The target was a bacterial protein with a xylose isomerase-like TIM barrel domain. Its binding site was a mostly helical surface, with a hydrophobic patch bordered by charged side chains.

Target sequence: MKGIRAELSPERESWGGTPAEAGPKLQFPTVARERIAIASYPFREFIAGRGQLPGAPQDKAGGTSGTAPARQASKGKMELKEFAAHVSAKFKIKKIEPWSEHFRSLDKAYLEEVRAAVAQAGGAIVNIAVDGEHSPYAADGAERERAIAFSKLWIDVATVIGSPSVRTNIAAAKDSKPDLERTAESLKRVAEYGAAKNVVVNLENDNPVSEDPFFLVKVIEKVDSQWLHALPDFGNSVAAHEDEYAYKGIEEMFGRAYNISHVKETEVGEKGKTAHVDLAKTFGIAKQHGYKGYFSMEWDSPGDPYQGTAGLIEKTLKNLS

Starting minibinder, 63 residues: MLTDEQRIRKFLAFWFPGATVEVRPARDGDDLIDEYIVRGEDPEFKTTAAELLPLAEMQLALE

Predicted starting complex, target first:
Amino acid sequence: MKGIRAELSPERESWGGTPAEAGPKLQFPTVARERIAIASYPFREFIAGRGQLPGAPQDKAGGTSGTAPARQASKGKMELKEFAAHVSAKFKIKKIEPWSEHFRSLDKAYLEEVRAAVAQAGGAIVNIAVDGEHSPYAADGAERERAIAFSKLWIDVATVIGSPSVRTNIAAAKDSKPDLERTAESLKRVAEYGAAKNVVVNLENDNPVSEDPFFLVKVIEKVDSQWLHALPDFGNSVAAHEDEYAYKGIEEMFGRAYNISHVKETEVGEKGKTAHVDLAKTFGIAKQHGYKGYFSMEWDSPGDPYQGTAGLIEKTLKNLS
Amino acid sequence: MLTDEQRIRKFLAFWFPGATVEVRPARDGDDLIDEYIVRGEDPEFKTTAAELLPLAEMQLALE
Repeated sequence: MKGIRAELSPERESWGGTPAEAGPKLQFPTVARERIAIASYPFREFIAGRGQLPGAPQDKAGGTSGTAPARQASKGKMELKEFAAHVSAKFKIKKIEPWSEHFRSLDKAYLEEVRAAVAQAGGAIVNIAVDGEHSPYAADGAERERAIAFSKLWIDVATVIGSPSVRTNIAAAKDSKPDLERTAESLKRVAEYGAAKNVVVNLENDNPVSEDPFFLVKVIEKVDSQWLHALPDFGNSVAAHEDEYAYKGIEEMFGRAYNISHVKETEVGEKGKTAHVDLAKTFGIAKQHGYKGYFSMEWDSPGDPYQGTAGLIEKTLKNLS
Repeated sequence: MLTDEQRIRKFLAFWFPGATVEVRPARDGDDLIDEYIVRGEDPEFKTTAAELLPLAEMQLALE
């Protein structure tokens, strides 16, 4: 006697029926060297900078708003459009991650020129590291709207230049302590715009608010979007926190990571202490979470960034083998 | 050639298509400035040309 199988499927809730709501469809290489990208930030002394962009902090990527010492203007002559060919020649790596401060223009023609130069070098852009100083959690609603618009405009830059993603930050507000609800509301709108443009939005543990990886994870979970992910930076939380807290936070970040991470082996913390990253541990965490995205070399130590980056690539390849 | 107000209104219309925009004079210290009031958002918000023009210029650059 055969039993009757009754299948009762609940009604499927629609995500809106668009490809953007179904999540991003990036494909990642499996060859270890092809998973490595080179950030432009370590080479900032050699690259011509634009100077202050609207909403950008006064110092390096992920810097603190208005509190950092005045940084020396770059005297470098390399243009962003030359960077992919340059790192291919130096490191045999074809993927790059531009820093927003290395964009000398946001004109569409300029961005198309950079895109064409990257393609001619046989390279690709894997993310844009964007610095901004507008806070998505400010008590002032106009400031939140400026933060949202700034992030949406950089998503538009990504579509023109051919980046699959942007990294935004959670800049500190002058009028409020960090606020989970307001941050999540703002970043939900940014992620929805990213979804409509086929651009992933990443949050990095990279400034006083964002260096708490557990706050970032709460934001990502509350937004609950396949278009908002973590960007685990290997060093920033180690420099900011006790090791146990930092590595637990990095693990939580890798649980929500998609396409980009930042590799470094040292970082100078807020109090001037040098943190030393346990690379075997951080790469082990990435493997344990099945991370398939890129490893961007964001060397940030005293000394020669060419030697530092070359060494970091070797250590990365060893850990990915 | 677009004026600053035209650039700002174009920016606001693009990002807040259901909103209305009022411009009125306001004080910033001793200076008289144009305040933009964006209605149809909850809460509505106020901003200035100085705060918006950099973003409006970014948008124009991308067109």

At the start, the binder's second helix covered target Leu106, Phe150, Leu153, Trp154 and Val157. Its first helix lay against target Ala149, Lys152, Leu153 and Tyr193, and its third strand met target Ala142, Glu145 and Arg146. Each round compared one mutation with the working design, the best variant up to that point. Nothing was measured in a laboratory; all structures and effects on binding were predicted.

## Round 1: Phe45Leu

Phe45Leu was evaluated, and this binder was predicted to bind far more weakly than the working design. Phe45, on the third strand, had rested against target Ala142 and Glu145. With leucine, the binder could not be placed reliably, suggesting that the broad aromatic ring supplied important packing.

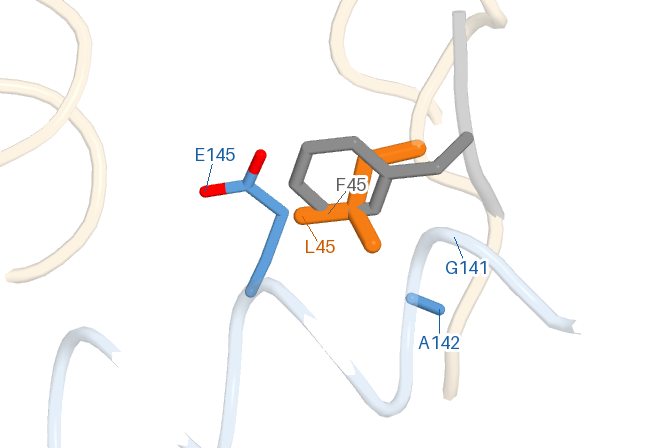
Phe45Leu overlaid on the earlier pose, with the old side chain gray, the new one orange, and target Gly141, Ala142 and Glu145 blue. Each close-up shows one of several predicted models, with close polar atoms joined by dashes; the description keeps to bonds found in a majority of the models.

## Round 2: Thr47Gln

Set against the working design, Thr47Gln fell far behind in predicted binding. Thr47, also on the third strand, had hydrogen-bonded to target Arg146. Glutamine can form such bonds too, but may have been too long here. The variant's position on the target was too uncertain to tell.

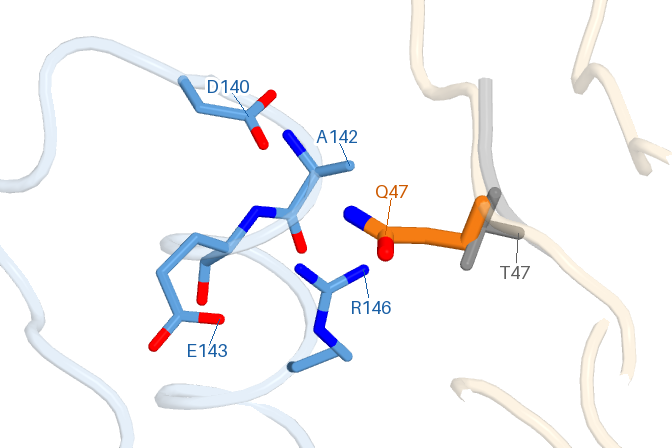
Thr47Gln overlaid on the earlier pose, near target Asp140, Ala142, Glu143 and Arg146.

## Round 3: Pro43Val

When Pro43Val was tried, modelled binding rose, and the mutation was kept. The loop proline had made no stable contact, whereas valine leaned against target Glu145. The gain may have come from this added packing or from releasing proline's constraint on the backbone.

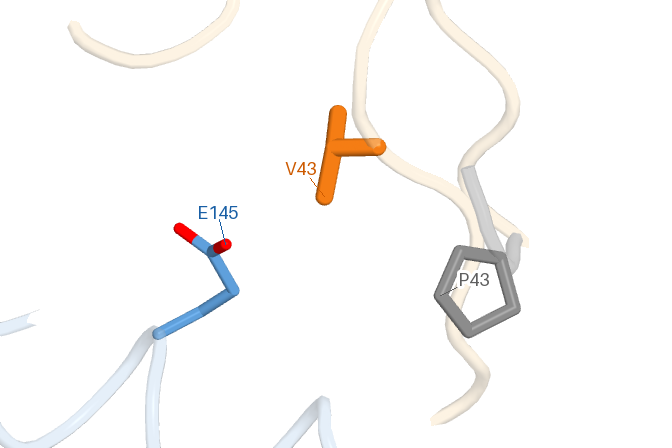
Pro43Val beside target Glu145, with the old binder overlaid on the new pose.

## Round 4: Phe14Lys

Phe14Lys, in the first helix, favored predicted binding and was carried forward. Phenylalanine had lacked a consistent partner, while lysine formed a salt bridge with target Asp156. Pairing opposite charges plausibly helped, although binder Gln59 lost its contact with target Leu153.

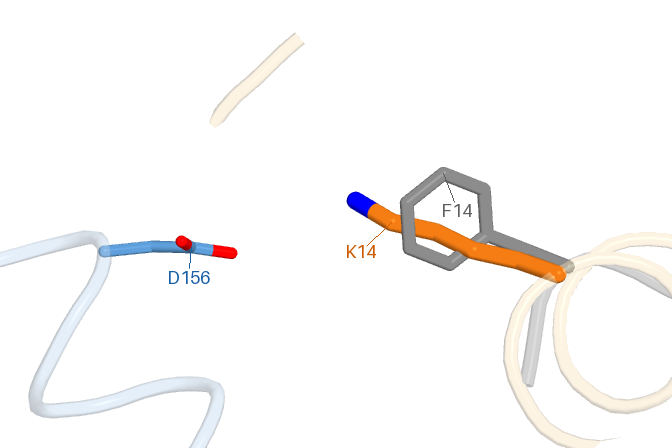
Phe14Lys and target Asp156.

## Round 5: Phe16Tyr

Evaluation of Phe16Tyr predicted stronger binding, so it joined the working design. Both rings at this loop position lay against target Glu145, but tyrosine also hydrogen-bonded to it. Its hydroxyl probably helped by adding a polar interaction without sacrificing the packing.

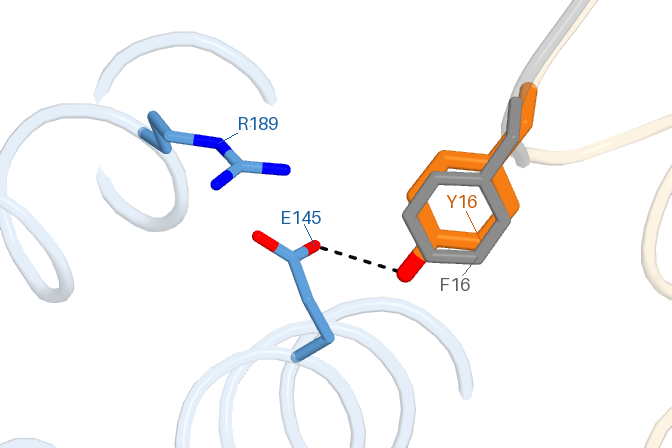
Phe16Tyr with target Glu145 and Arg189.

## Round 6: Leu62Thr

In the computed comparison, Leu62Thr greatly underperformed the working design. Leu62, at the end of the second helix, had touched target Val157, whereas threonine touched target Leu106 instead. The shorter, more polar side chain probably covered the hydrophobic patch less well.

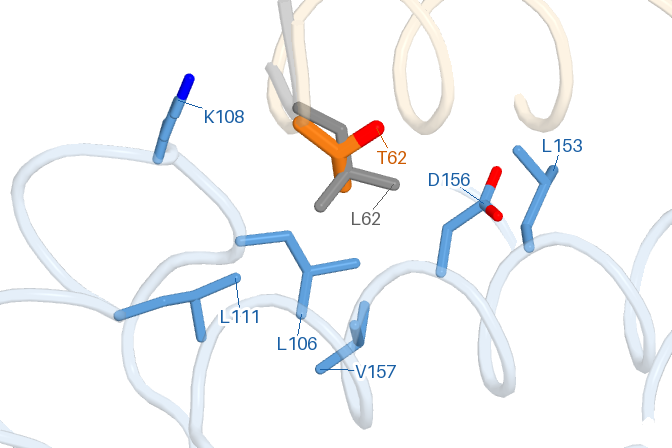
Leu62Thr among target Leu106, Lys108, Leu111, Leu153, Asp156 and Val157.

## Round 7: Glu51Asp

Glu51Asp was tried, and predicted binding held roughly steady. Either acid on the second helix lay against target Arg146 and formed a salt bridge with it, which suggested some tolerance in side-chain length. Glu51 was retained.

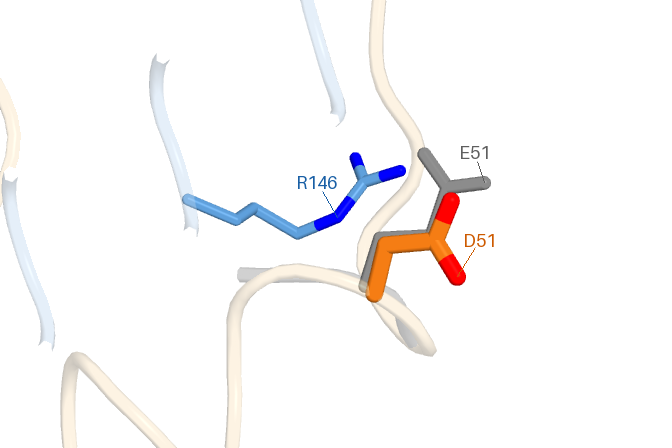
Glu51Asp beside target Arg146.

## Round 8: Leu55Met

Within the second helix, Leu55Met strongly disfavored modelled binding. Leucine had nestled against target Arg146, Phe150 and Leu153. Methionine kept those neighbors and added target Ala149, so the contacts did not explain the loss. Leucine's branched, less flexible shape may have fitted better.

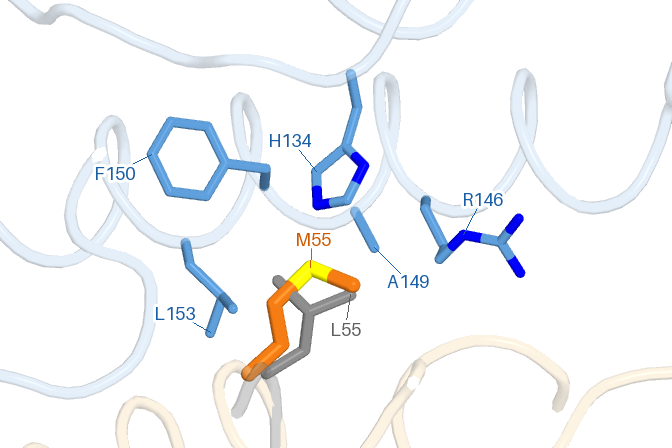
Leu55Met among target His134, Arg146, Ala149, Phe150 and Leu153.

## Round 9: Thr47Asp

On evaluation, the Thr47Asp binder was expected to bind more strongly, and it became the working design. Threonine's hydrogen bond to target Arg146 gave way to a salt bridge, with packing against both that arginine and target Ala142. A short, charged side chain apparently suited this spot where the longer, neutral glutamine had not. The gain came even though binder Pro54 and Met58 lost contact with the target's own Pro54.

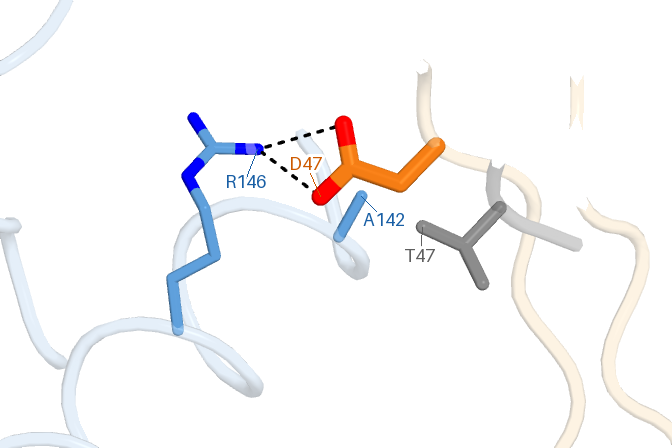
Thr47Asp with target Ala142 and Arg146.

## Round 10: Tyr16Arg

Tyr16Arg ranked below the working design in predicted binding. Arginine still lay against target Glu145 and replaced tyrosine's hydrogen bond with a salt bridge, but it brought positive charge close to target Arg189. Binder Val43 also lost its hold on target Glu145. Repulsion and lost packing may together have outweighed the new ion pair.

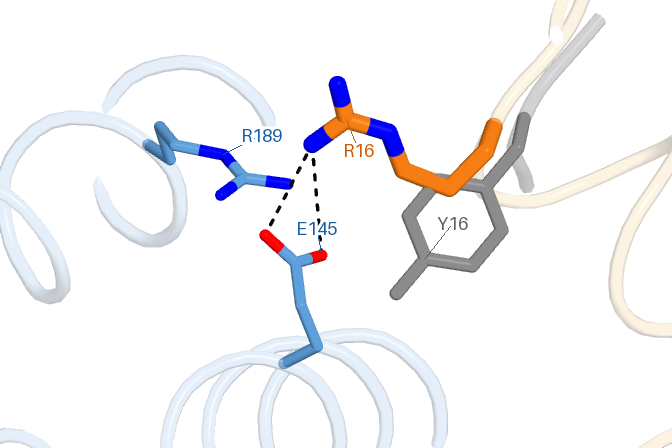
Tyr16Arg with target Glu145 and Arg189.

## Round 11: Asp4Asn

Trying Asp4Asn left computed binding about the same. Neither side chain, early in the first helix, made lasting contact with the target, which probably explained why removing the charge mattered little. Asp4 stayed.

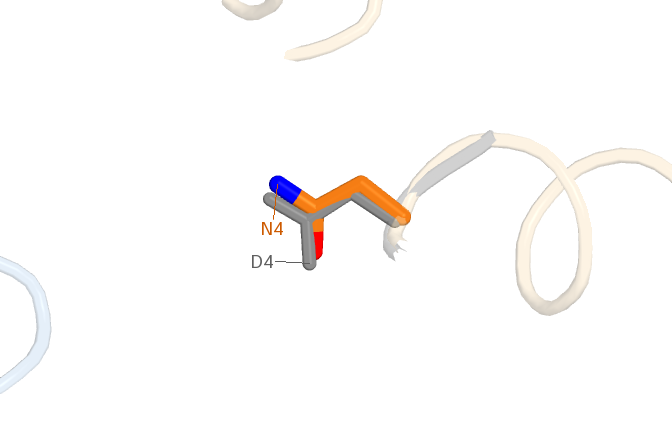
Asp4Asn, with no target residue near enough to be drawn.

## Round 12: Leu55Arg

Leu55Arg, within the binding region, was predicted to disfavor binding heavily. Leucine had fitted against target Arg146, Phe150 and Leu153, but the variant gave no trustworthy bound arrangement. A long, positive side chain was presumably ill suited to a hydrophobic spot beside another arginine.

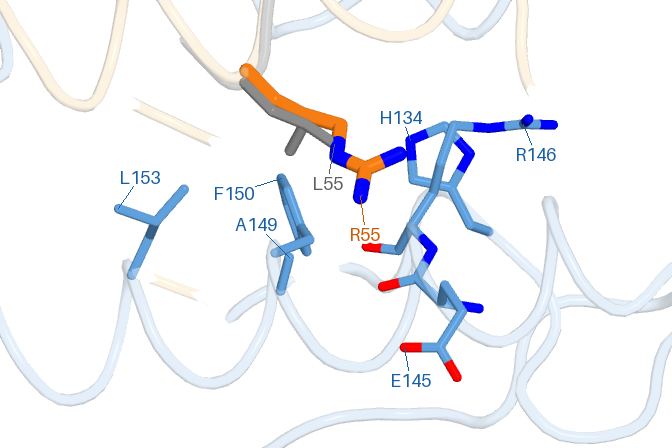
Leu55Arg overlaid on the earlier pose, near target His134, Glu145, Arg146, Ala149, Phe150 and Leu153.

## Round 13: Phe11His

Phe11His was evaluated and predicted to bind about as strongly as the working design. Phenylalanine in the first helix had rested on target Ala149, which histidine only grazed. That contact therefore seemed to contribute little, and Phe11 remained.

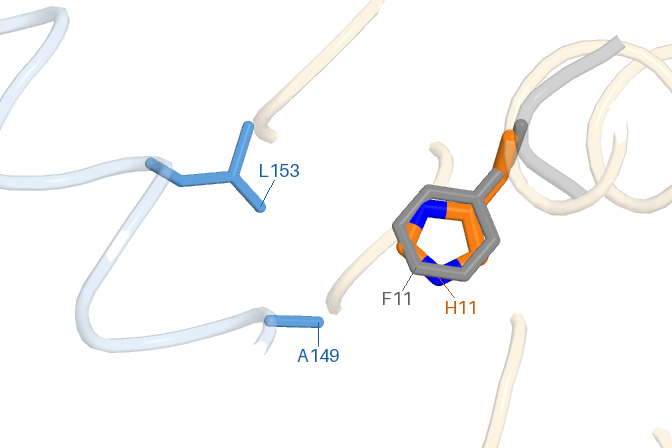
Phe11His near target Ala149 and Leu153.

## Round 14: Asp47Pro

Against the working design, Asp47Pro fared far worse in the predictions. Aspartate's salt bridge to target Arg146 disappeared, and proline scarcely reached either that residue or target Ala142. Besides removing the charge, proline may have distorted the third strand.

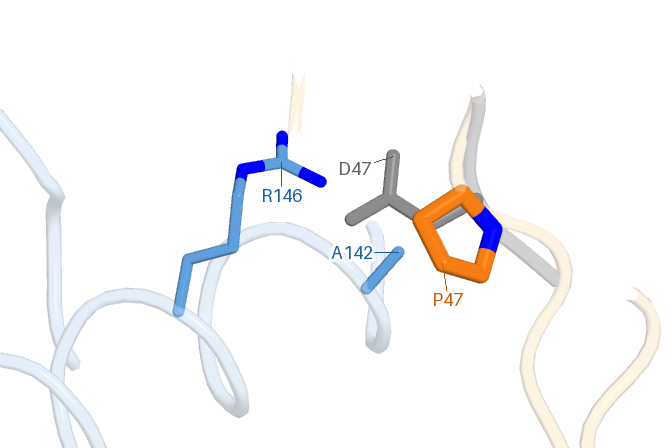
Asp47Pro with target Ala142 and Arg146.

## Round 15: Lys14Thr

When Lys14Thr was tried, modelled binding hardly moved, and Lys14 stayed. By then lysine only brushed target Asp156, and threonine made no stable contact. The earlier salt bridge thus looked dispensable, and the gain in round 4 may have owed something to removing phenylalanine.

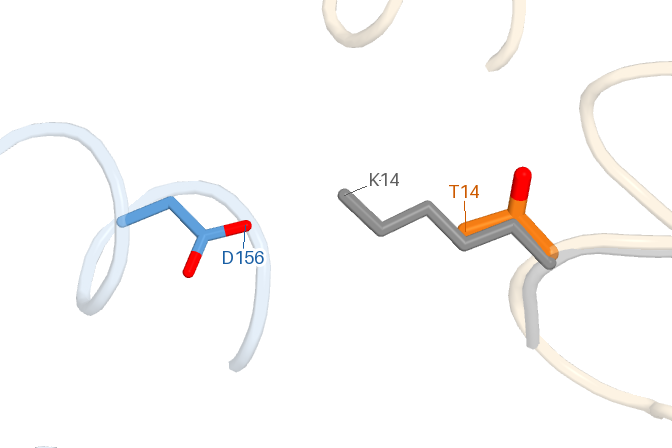
Lys14Thr and target Asp156.

## The final design and the target's preferences

The best design of the series carried Phe14Lys + Phe16Tyr + Pro43Val + Thr47Asp. It ranked far above the start in predicted binding, and its interface was modelled with confidence.

Final sequence: MLTDEQRIRKFLAKWYPGATVEVRPARDGDDLIDEYIVRGEDVEFKDTAAELLPLAEMQLALE

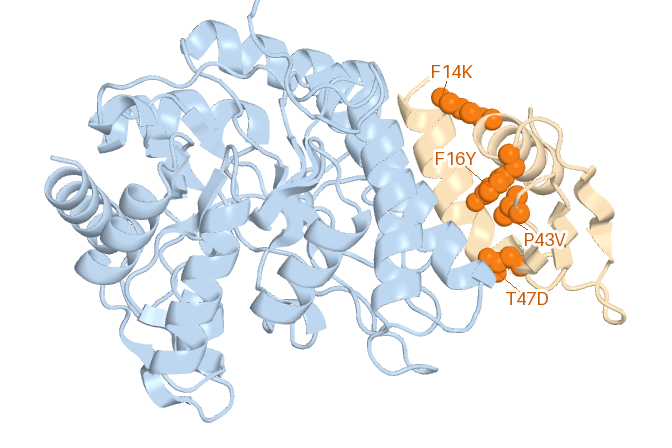
The final complex, with the target pale blue, the binder pale orange, and the side chains changed by Phe14Lys + Phe16Tyr + Pro43Val + Thr47Asp as orange spheres.

Over the target's hydrophobic patch, the predictions favored leucine at binder positions 55 and 62. Binder Trp15, Met58, Gln59 and Ala61 also covered this surface, with Ala61 making a backbone hydrogen bond to target Lys108, but these were never varied. Binder positions 4 and 11 tolerated the changes tried, and position 14 accepted either lysine or threonine.

Around target Arg146, the predictions favored aspartate at binder position 47 and accepted either acid at 51. Around target Glu145, they favored packing from binder Val43 and Phe45, together with a hydrogen-bonding ring, tyrosine, at 16. They argued against leucine at 45, glutamine or proline at 47, methionine or arginine at 55, a small polar residue at 62, and a positive charge at 16, close to target Arg189.